# Fitting a nanobody to V-type ATP synthase subunit F

A surface that mixes acidic and hydrophobic side chains poses two problems: its carboxylates need polar partners to replace displaced water, while its nonpolar groups need close packing. The site considered here, on V-type ATP synthase subunit F from Bacillota, presents both across its helices and a neighboring strand.

Target sequence: MKMFLISDNNDTKTGLRLAGIEGVVAHKREEVMSALTNALNDRDIGIILLTEKLMDLVYEEVMNIKLRRDYPLIVEIPDRHGTMRDTDKITKYIREAIGLKI

Starting nanobody sequence: EVQLVESGGGLVQPGGSLTLSCAASGFTFSSYNMAWYRQAPGKKRELVASITRKGSTVYMDSVKGRFTISRDNAKNSVYLQMNSLRAEDTAVYYCAAMRPYNLRVVYWGQGTLVTVSS

Predicted complex (target, then binder):
Amino acid sequence: MKMFLISDNNDTKTGLRLAGIEGVVAHKREEVMSALTNALNDRDIGIILLTEKLMDLVYEEVMNIKLRRDYPLIVEIPDRHGTMRDTDKITKYIREAIGLKI
Amino acid sequence: EVQLVESGGGLVQPGGSLTLSCAASGFTFSSYNMAWYRQAPGKKRELVASITRKGSTVYMDSVKGRFTISRDNAKNSVYLQMNSLRAEDTAVYYCAAMRPYNLRVVYWGQGTLVTVSS
């Protein structure tokens, strides 16, 4: 199972890259939609991470994906950098968000 | 104790209007996305409308232009204005609170019945 990040900023991309999570930066709705489509077509991606701003920007499409698919899981990453600096905190956050062994 | 309490359901003729209300307590309302779901007899529960913490909305195709979801964080309430009601809108309507980070419904109301019939 592979995670993929779509972020509105380089700091989040860089931070999650250090935790071994690949990602892209996107700003406009069209860029985010393209990144989403590409990630949905990659069978190795089981979890898509979206930063908070992007989740809100493409909320309708995310809800449509959720209604039609069991996976990939789509998880929001908060924009507040202090909570996502530590690799262990990132891992715990993601585990809680997807309900793994909780 | 978390509660979501729906009100405003009832019997209405086709073409009529109803406003559903959902009063929330026991959690930080402003931190959740809110939604209305409905379930008609013999059918799966389905999303009708959803509103994010920041006010972005989504609607199922069959209700676009007829239904409006809104929220009032000061009153811990979410609303569904239903106009131009049709017989196929007959269902039990449920208020739902969703965690924004995984869009999972974590709290359900008990539901309010809307019947659209002559």

Numbering runs sequentially along each chain, without an antibody scheme. All structures and changes in binding are computed, and none has been checked by measurement.

Initially, the binder's CDR2 loop meets target D56, Y59, E60, M63 and E76, while CDR3 meets target Y59, M63, K66, E76 and A97. Each design is made from, and compared with, the best so far, called the incumbent.

## S to R at position 50 and L to W at position 103

Together, these substitutions weaken predicted affinity. In the incumbent, binder S50 hydrogen-bonds to and rests against target Y59, while binder L103 packs against target Y59, M63 and K66. The variant cannot be placed reliably on the target. Two larger side chains may crowd this region, but their effects cannot be separated.

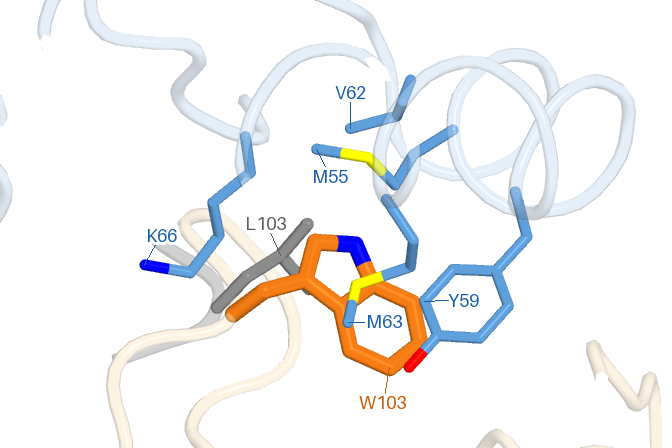
L to W at position 103, overlaid on the incumbent's pose, with the old side chain gray, the new one orange and target residues, including Y59, M63 and K66, blue. Only one of the repeated predictions is pictured each time, with dashes for its possible hydrogen bonds; some don't hold up in repeat predictions, and the text doesn't count them.

## L to V at position 103

Introduced alone, valine is a predicted setback for binding. No dependable model of the complex emerges. Valine is hydrophobic like leucine but one carbon shorter, so it may fall short of target Y59, M63 and K66.

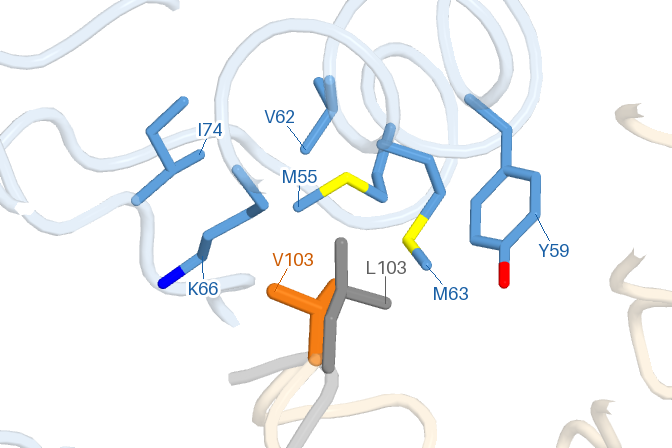
L to V at position 103, beside target Y59, M63 and K66.

## S to G at position 50

The computed effect of glycine on binding is negative. It lacks the hydroxyl with which serine bonds to target Y59, and it makes the backbone more flexible. Either could contribute, although the variant's binding geometry is uncertain.

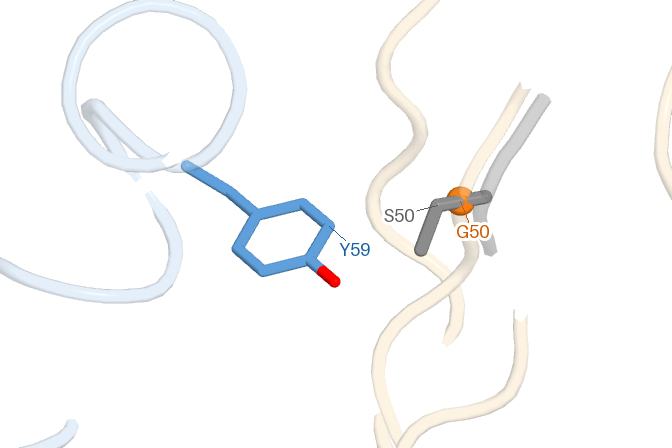
S to G at position 50, with target Y59.

## S to T at position 56 and L to I at position 103

This pair is predicted to lower affinity. Binder S56 hydrogen-bonds to target D56, and binder L103 lies against target Y59, M63 and K66. Both replacements branch at the beta carbon, which may disturb the fit, but with no reliable structure and two changes at once, the cause stays open.

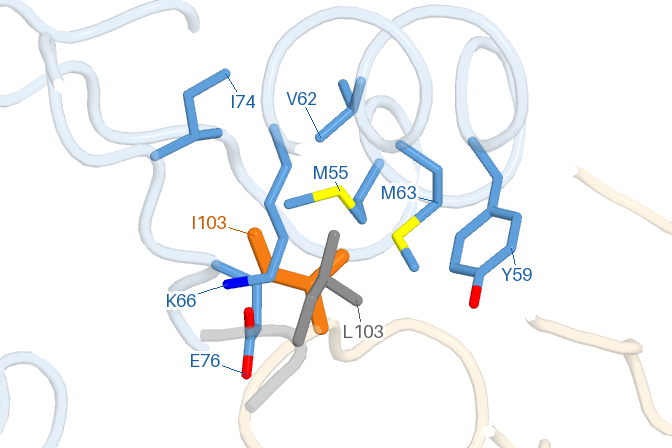
L to I at position 103, near target Y59, M63 and K66.

## R to K at position 53 and M to V at position 98

In this binder, the two substitutions are a modelled setback. Binder R53 forms a salt bridge with target E76, and binder M98 touches target M63. The replacements keep charge and hydrophobicity, respectively, but both are shorter. Lost reach is a possible cause, though the new contacts cannot be established.

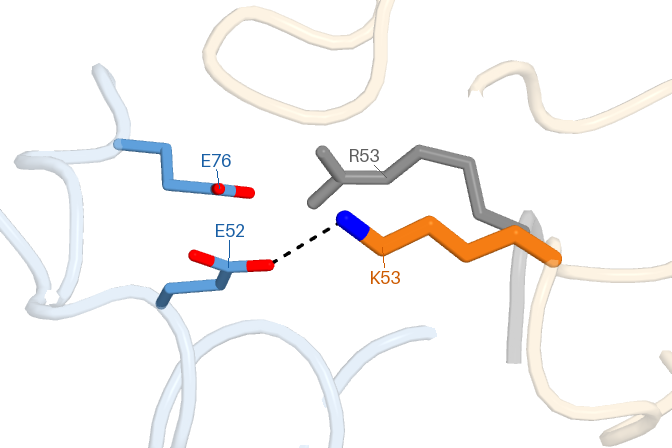
R to K at position 53, with target E52 and E76.

## Y to A at position 101 and V to R at position 106

The predicted effect of this pair is strongly positive, and the design becomes the incumbent. Binder A101 keeps the backbone-to-backbone hydrogen bond with target E76 but gives up tyrosine's packing against target E76 and A97. Binder position 106 makes no lasting target contact before or after. The contacts therefore do not explain the gain, and neither substitution can take sole credit.

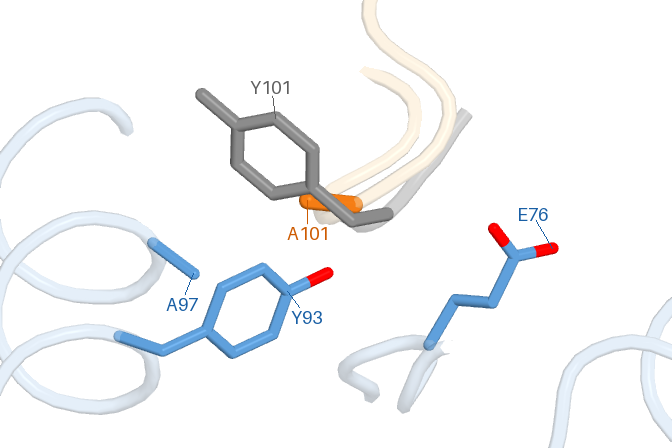
Y to A at position 101, beside target E76, Y93 and A97.

## T to M at position 52 and A to W at position 101

These substitutions sharply weaken computed affinity, and no trustworthy pose results. Methionine cannot reproduce the hydrogen bond from binder T52 to target D56, while tryptophan adds bulk beside the backbone bond to target E76. Either might account for the loss.

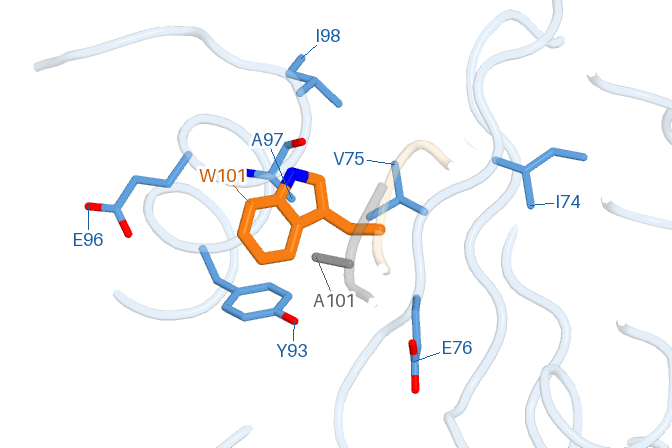
A to W at position 101, near target E76, Y93 and A97.

## N to V at position 102

Valine here is a large predicted setback. Binder N102 hydrogen-bonds to the backbone of target A97, which a hydrocarbon side chain cannot do. Although the variant's placement is unresolved, the result suggests that the amide helps anchor CDR3.

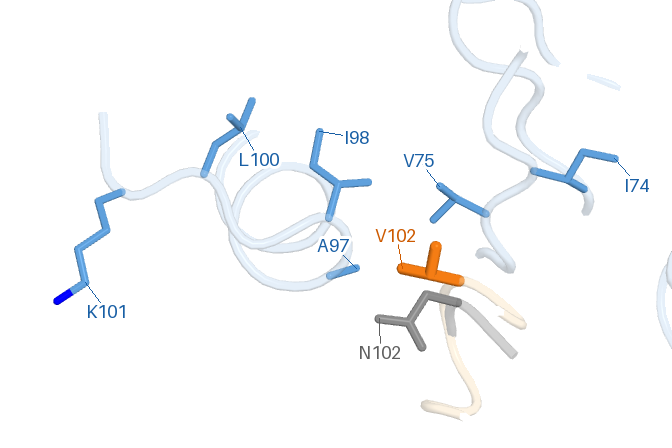
N to V at position 102, with target V75, A97 and I98.

## T to S at position 52 and K to Y at position 54

The modelled effect on binding is positive, and both substitutions are carried forward. Binder S52 preserves threonine's hydrogen bond to target D56 and its packing against target Y59. Binder Y54 rests on target D56, as lysine does, and adds packing and a hydrogen bond with target R80.

Elsewhere, binder N33 and S56 gain contact with target Y59 as binder L103 loses it, and binder R104 bonds to the backbone of target K101. The gain may reflect the new ring, a resettling around the smaller serine, or both.

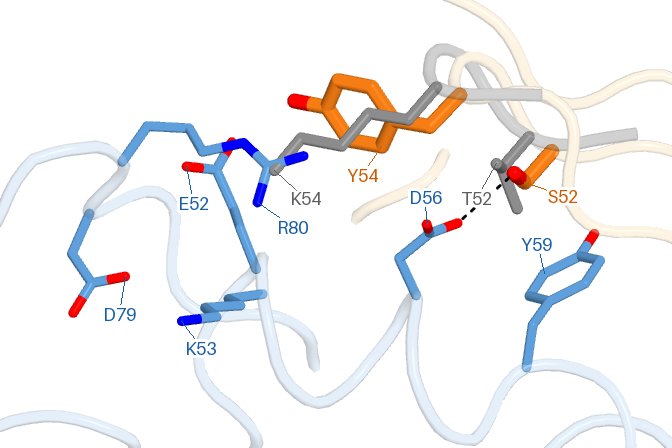
K to Y at position 54 and T to S at position 52, with target D56, Y59 and R80.

## V to W at position 58

Tryptophan improves predicted affinity and joins the incumbent. It retains valine's packing against target E60 and M63, extends to target L67 and hydrogen-bonds to target N64. An indole offers a broad nonpolar face and an NH donor, which plausibly suits this mixed stretch of helix. The gain comes despite three losses: binder N33 packing with target Y59, binder M98 packing with target M63, and binder R104 bonding to target K101.

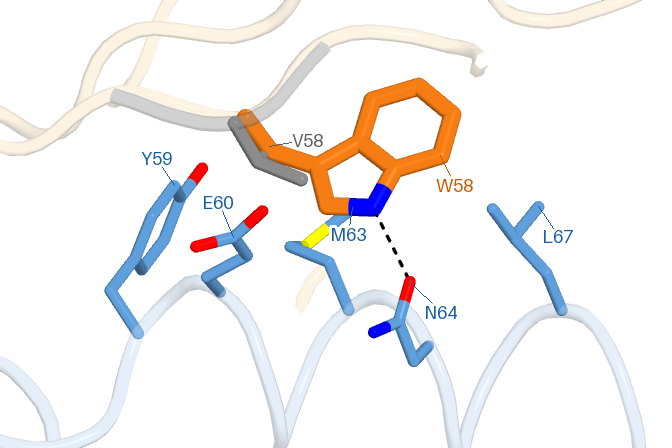
V to W at position 58, beside target E60, M63, N64 and L67.

## N to Y at position 33 and A to Y at position 101

Introduced together, the tyrosines are a computed setback. Binder N33 only grazes target Y59, whereas Y33 packs against it and hydrogen-bonds to target E76. Binder Y101 keeps its backbone bond and adds packing with target Y93 and A97. However, binder L103 loses contact with target M63. The rings may displace CDR3, so added contacts need not mean a better fit.

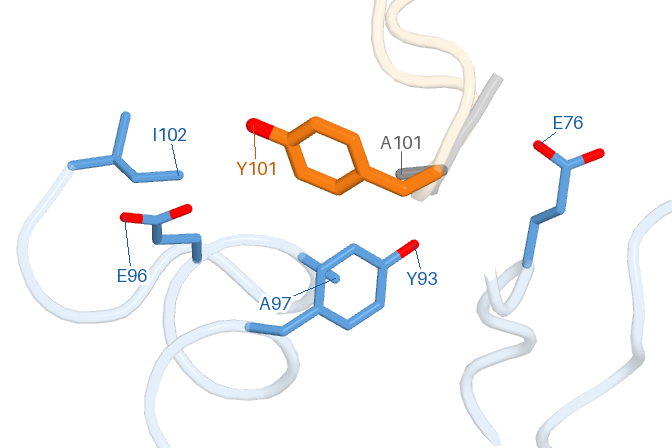
A to Y at position 101, with target E76, Y93 and A97.

## S to M at position 50

The predicted effect of methionine is strongly negative. It trades serine's hydrogen bond to target Y59 for packing against target M63. Binder L47 also leaves target L67, and binder A101 and N102 lose their bonds to the backbone of target E76 and A97. Since glycine also fares worse here, the position appears to need both small size and a hydroxyl.

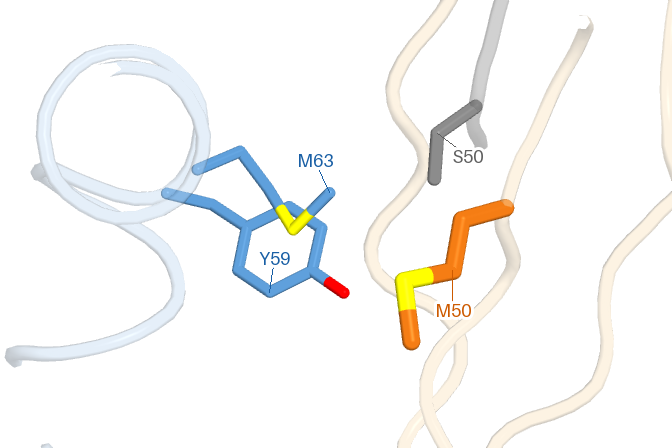
S to M at position 50, near target Y59 and M63.

## W to H at position 58

Histidine weakens modelled affinity. It keeps the hydrogen bond to target N64 and the packing with target E60 and M63, and it gains target Y59, but it no longer reaches target L67. Valine also misses that leucine, suggesting that tryptophan's advantage lies partly in its reach.

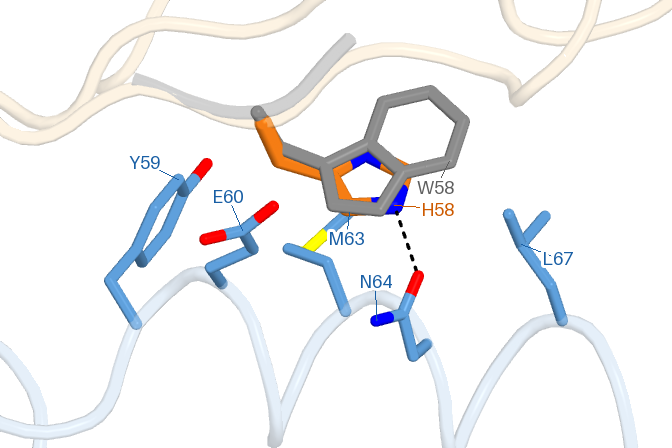
W to H at position 58, with target Y59, E60, M63, N64 and L67.

## S to T at position 52 and A to G at position 101

This combination is expected to be a major setback for binding. Both positions keep their contacts, threonine with target D56 and Y59, and glycine with the backbone of target E76. Elsewhere, binder W58 gains target Y59, but binder L47, S56 and L103 lose packing with target L67, Y59 and M63, respectively. A more flexible CDR3 or threonine's extra methyl group could be shifting the interface.

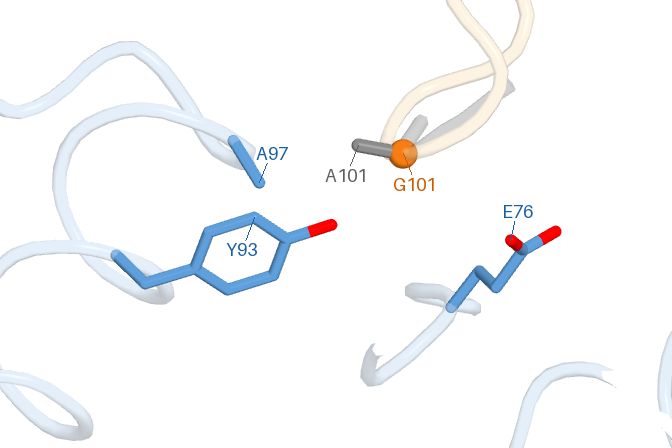
A to G at position 101, beside target E76, Y93 and A97.

## R to K at position 104

The computed effect of lysine is about neutral, so the incumbent stands. In the incumbent, binder R104 hydrogen-bonds to the backbone of target I98, whereas lysine merely brushes target K66. That bond apparently contributes little overall.

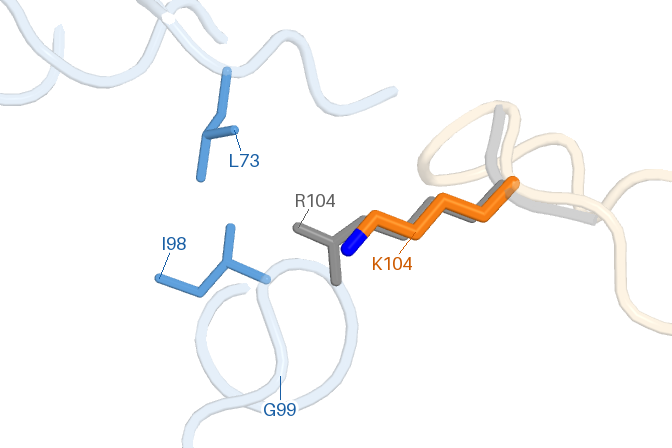
R to K at position 104, near target L73, I98 and G99.

## Y to R at position 54

Arginine leaves predicted affinity essentially as it is and is not adopted. In the incumbent, binder Y54 now hydrogen-bonds to target E52 while resting on target D56. Arginine keeps that packing and forms a salt bridge with the same aspartate, and binder W58 gains contact with target Y59. One favorable polar interaction seems to replace another.

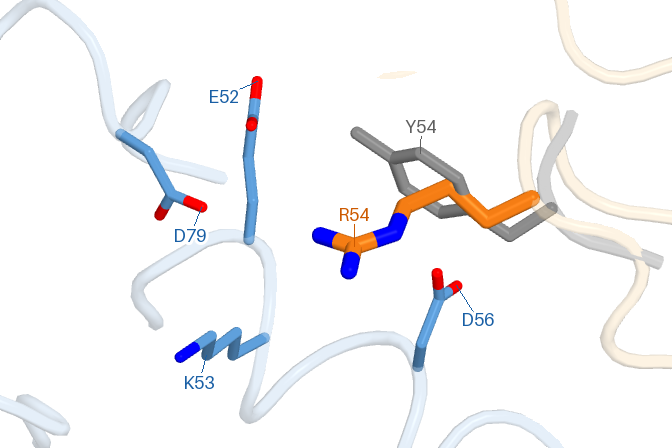
Y to R at position 54, with target E52 and D56.

## T to N at position 57

Introduced into this binder, asparagine is a neutral change in the prediction, and threonine stays. Both residues only skim target Y59 and E60, which probably leaves little to gain or lose in the exchange.

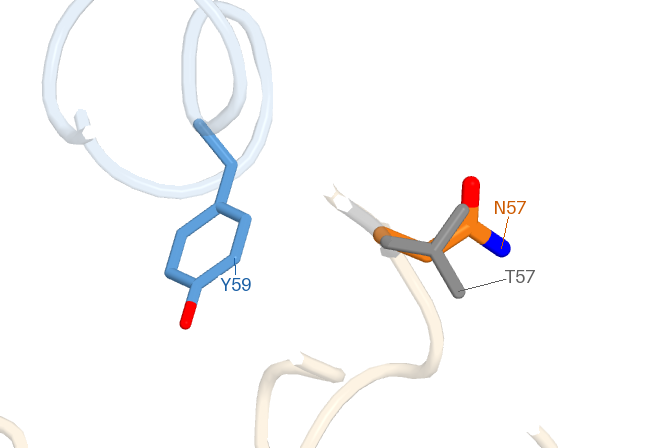
T to N at position 57, beside target Y59.

## Y to D at position 54

The modelled effect of aspartate is strongly negative. No convincing bound arrangement is found, but the tyrosine it replaces contacts target E52 and D56, both acidic. Charge repulsion is a reasonable inference, consistent with the acceptance of tyrosine, lysine and arginine here.

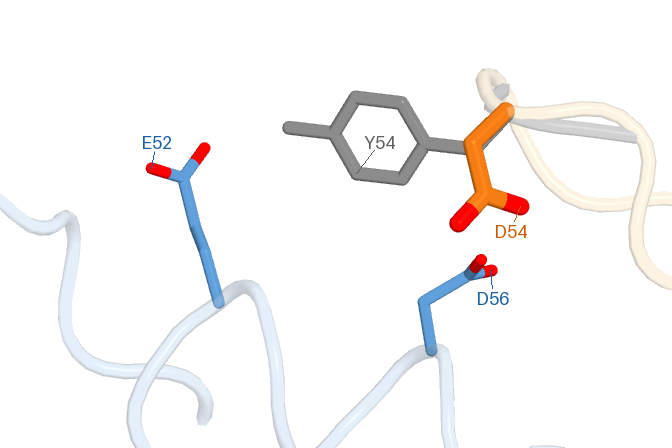
Y to D at position 54, overlaid on the incumbent's pose, with target E52 and D56.

## N to L at position 33

Leucine leaves computed affinity about the same and is not carried forward. It packs against target Y59, which asparagine hardly reaches, but binder R53 loses a salt bridge with target E52. The two changes may offset each other.

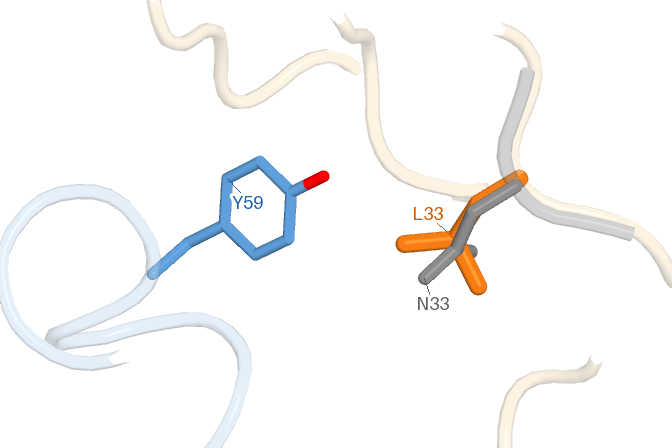
N to L at position 33, with target Y59.

## The resulting nanobody

The best design carries T to S at position 52, K to Y at position 54, V to W at position 58, Y to A at position 101 and V to R at position 106. Its predicted binding is far better than that of the start, and its interface is modelled with confidence.

Final sequence: EVQLVESGGGLVQPGGSLTLSCAASGFTFSSYNMAWYRQAPGKKRELVASISRYGSTWYMDSVKGRFTISRDNAKNSVYLQMNSLRAEDTAVYYCAAMRPANLRVRYWGQGTLVTVSS

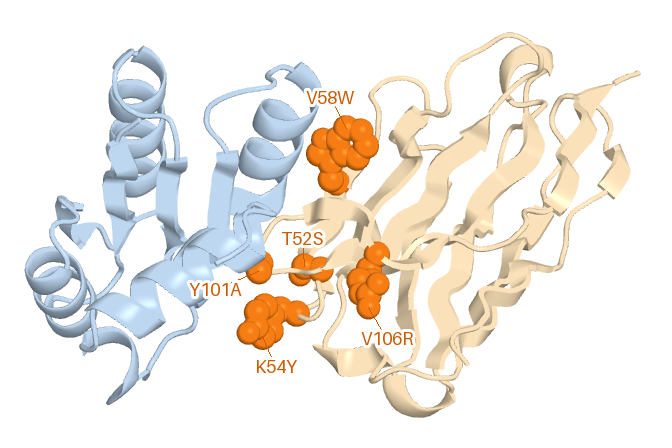
The whole final complex, with the target pale blue, the binder pale orange and side chains that differ from the start as orange spheres.

## What this target wants from a binder

In CDR2, the predictions favor small hydroxyl side chains at binder positions 50, 52 and 56, bonding to target Y59 and D56. They favor tryptophan at position 58, spanning target E60, M63, N64 and L67. The target's acids are met by donors and positive charges: tyrosine or arginine at binder position 54, binder R53 against target E52 and E76, and the binder's framework K64 against target E60.

In CDR3, they favor asparagine at position 102 for the backbone of target A97, and leucine at position 103 for target M63 and K66. Binder position 101 bonds to target E76 through its backbone, and the best designs have alanine there, although that choice is never tested alone.

The predictions argue against negative charge at binder position 54, enlarging or removing the side chain at 50, shrinking the ring at 58, and placing valine at 102 or 103. The single substitutions tried at 33, 57 and 104 make little predicted difference.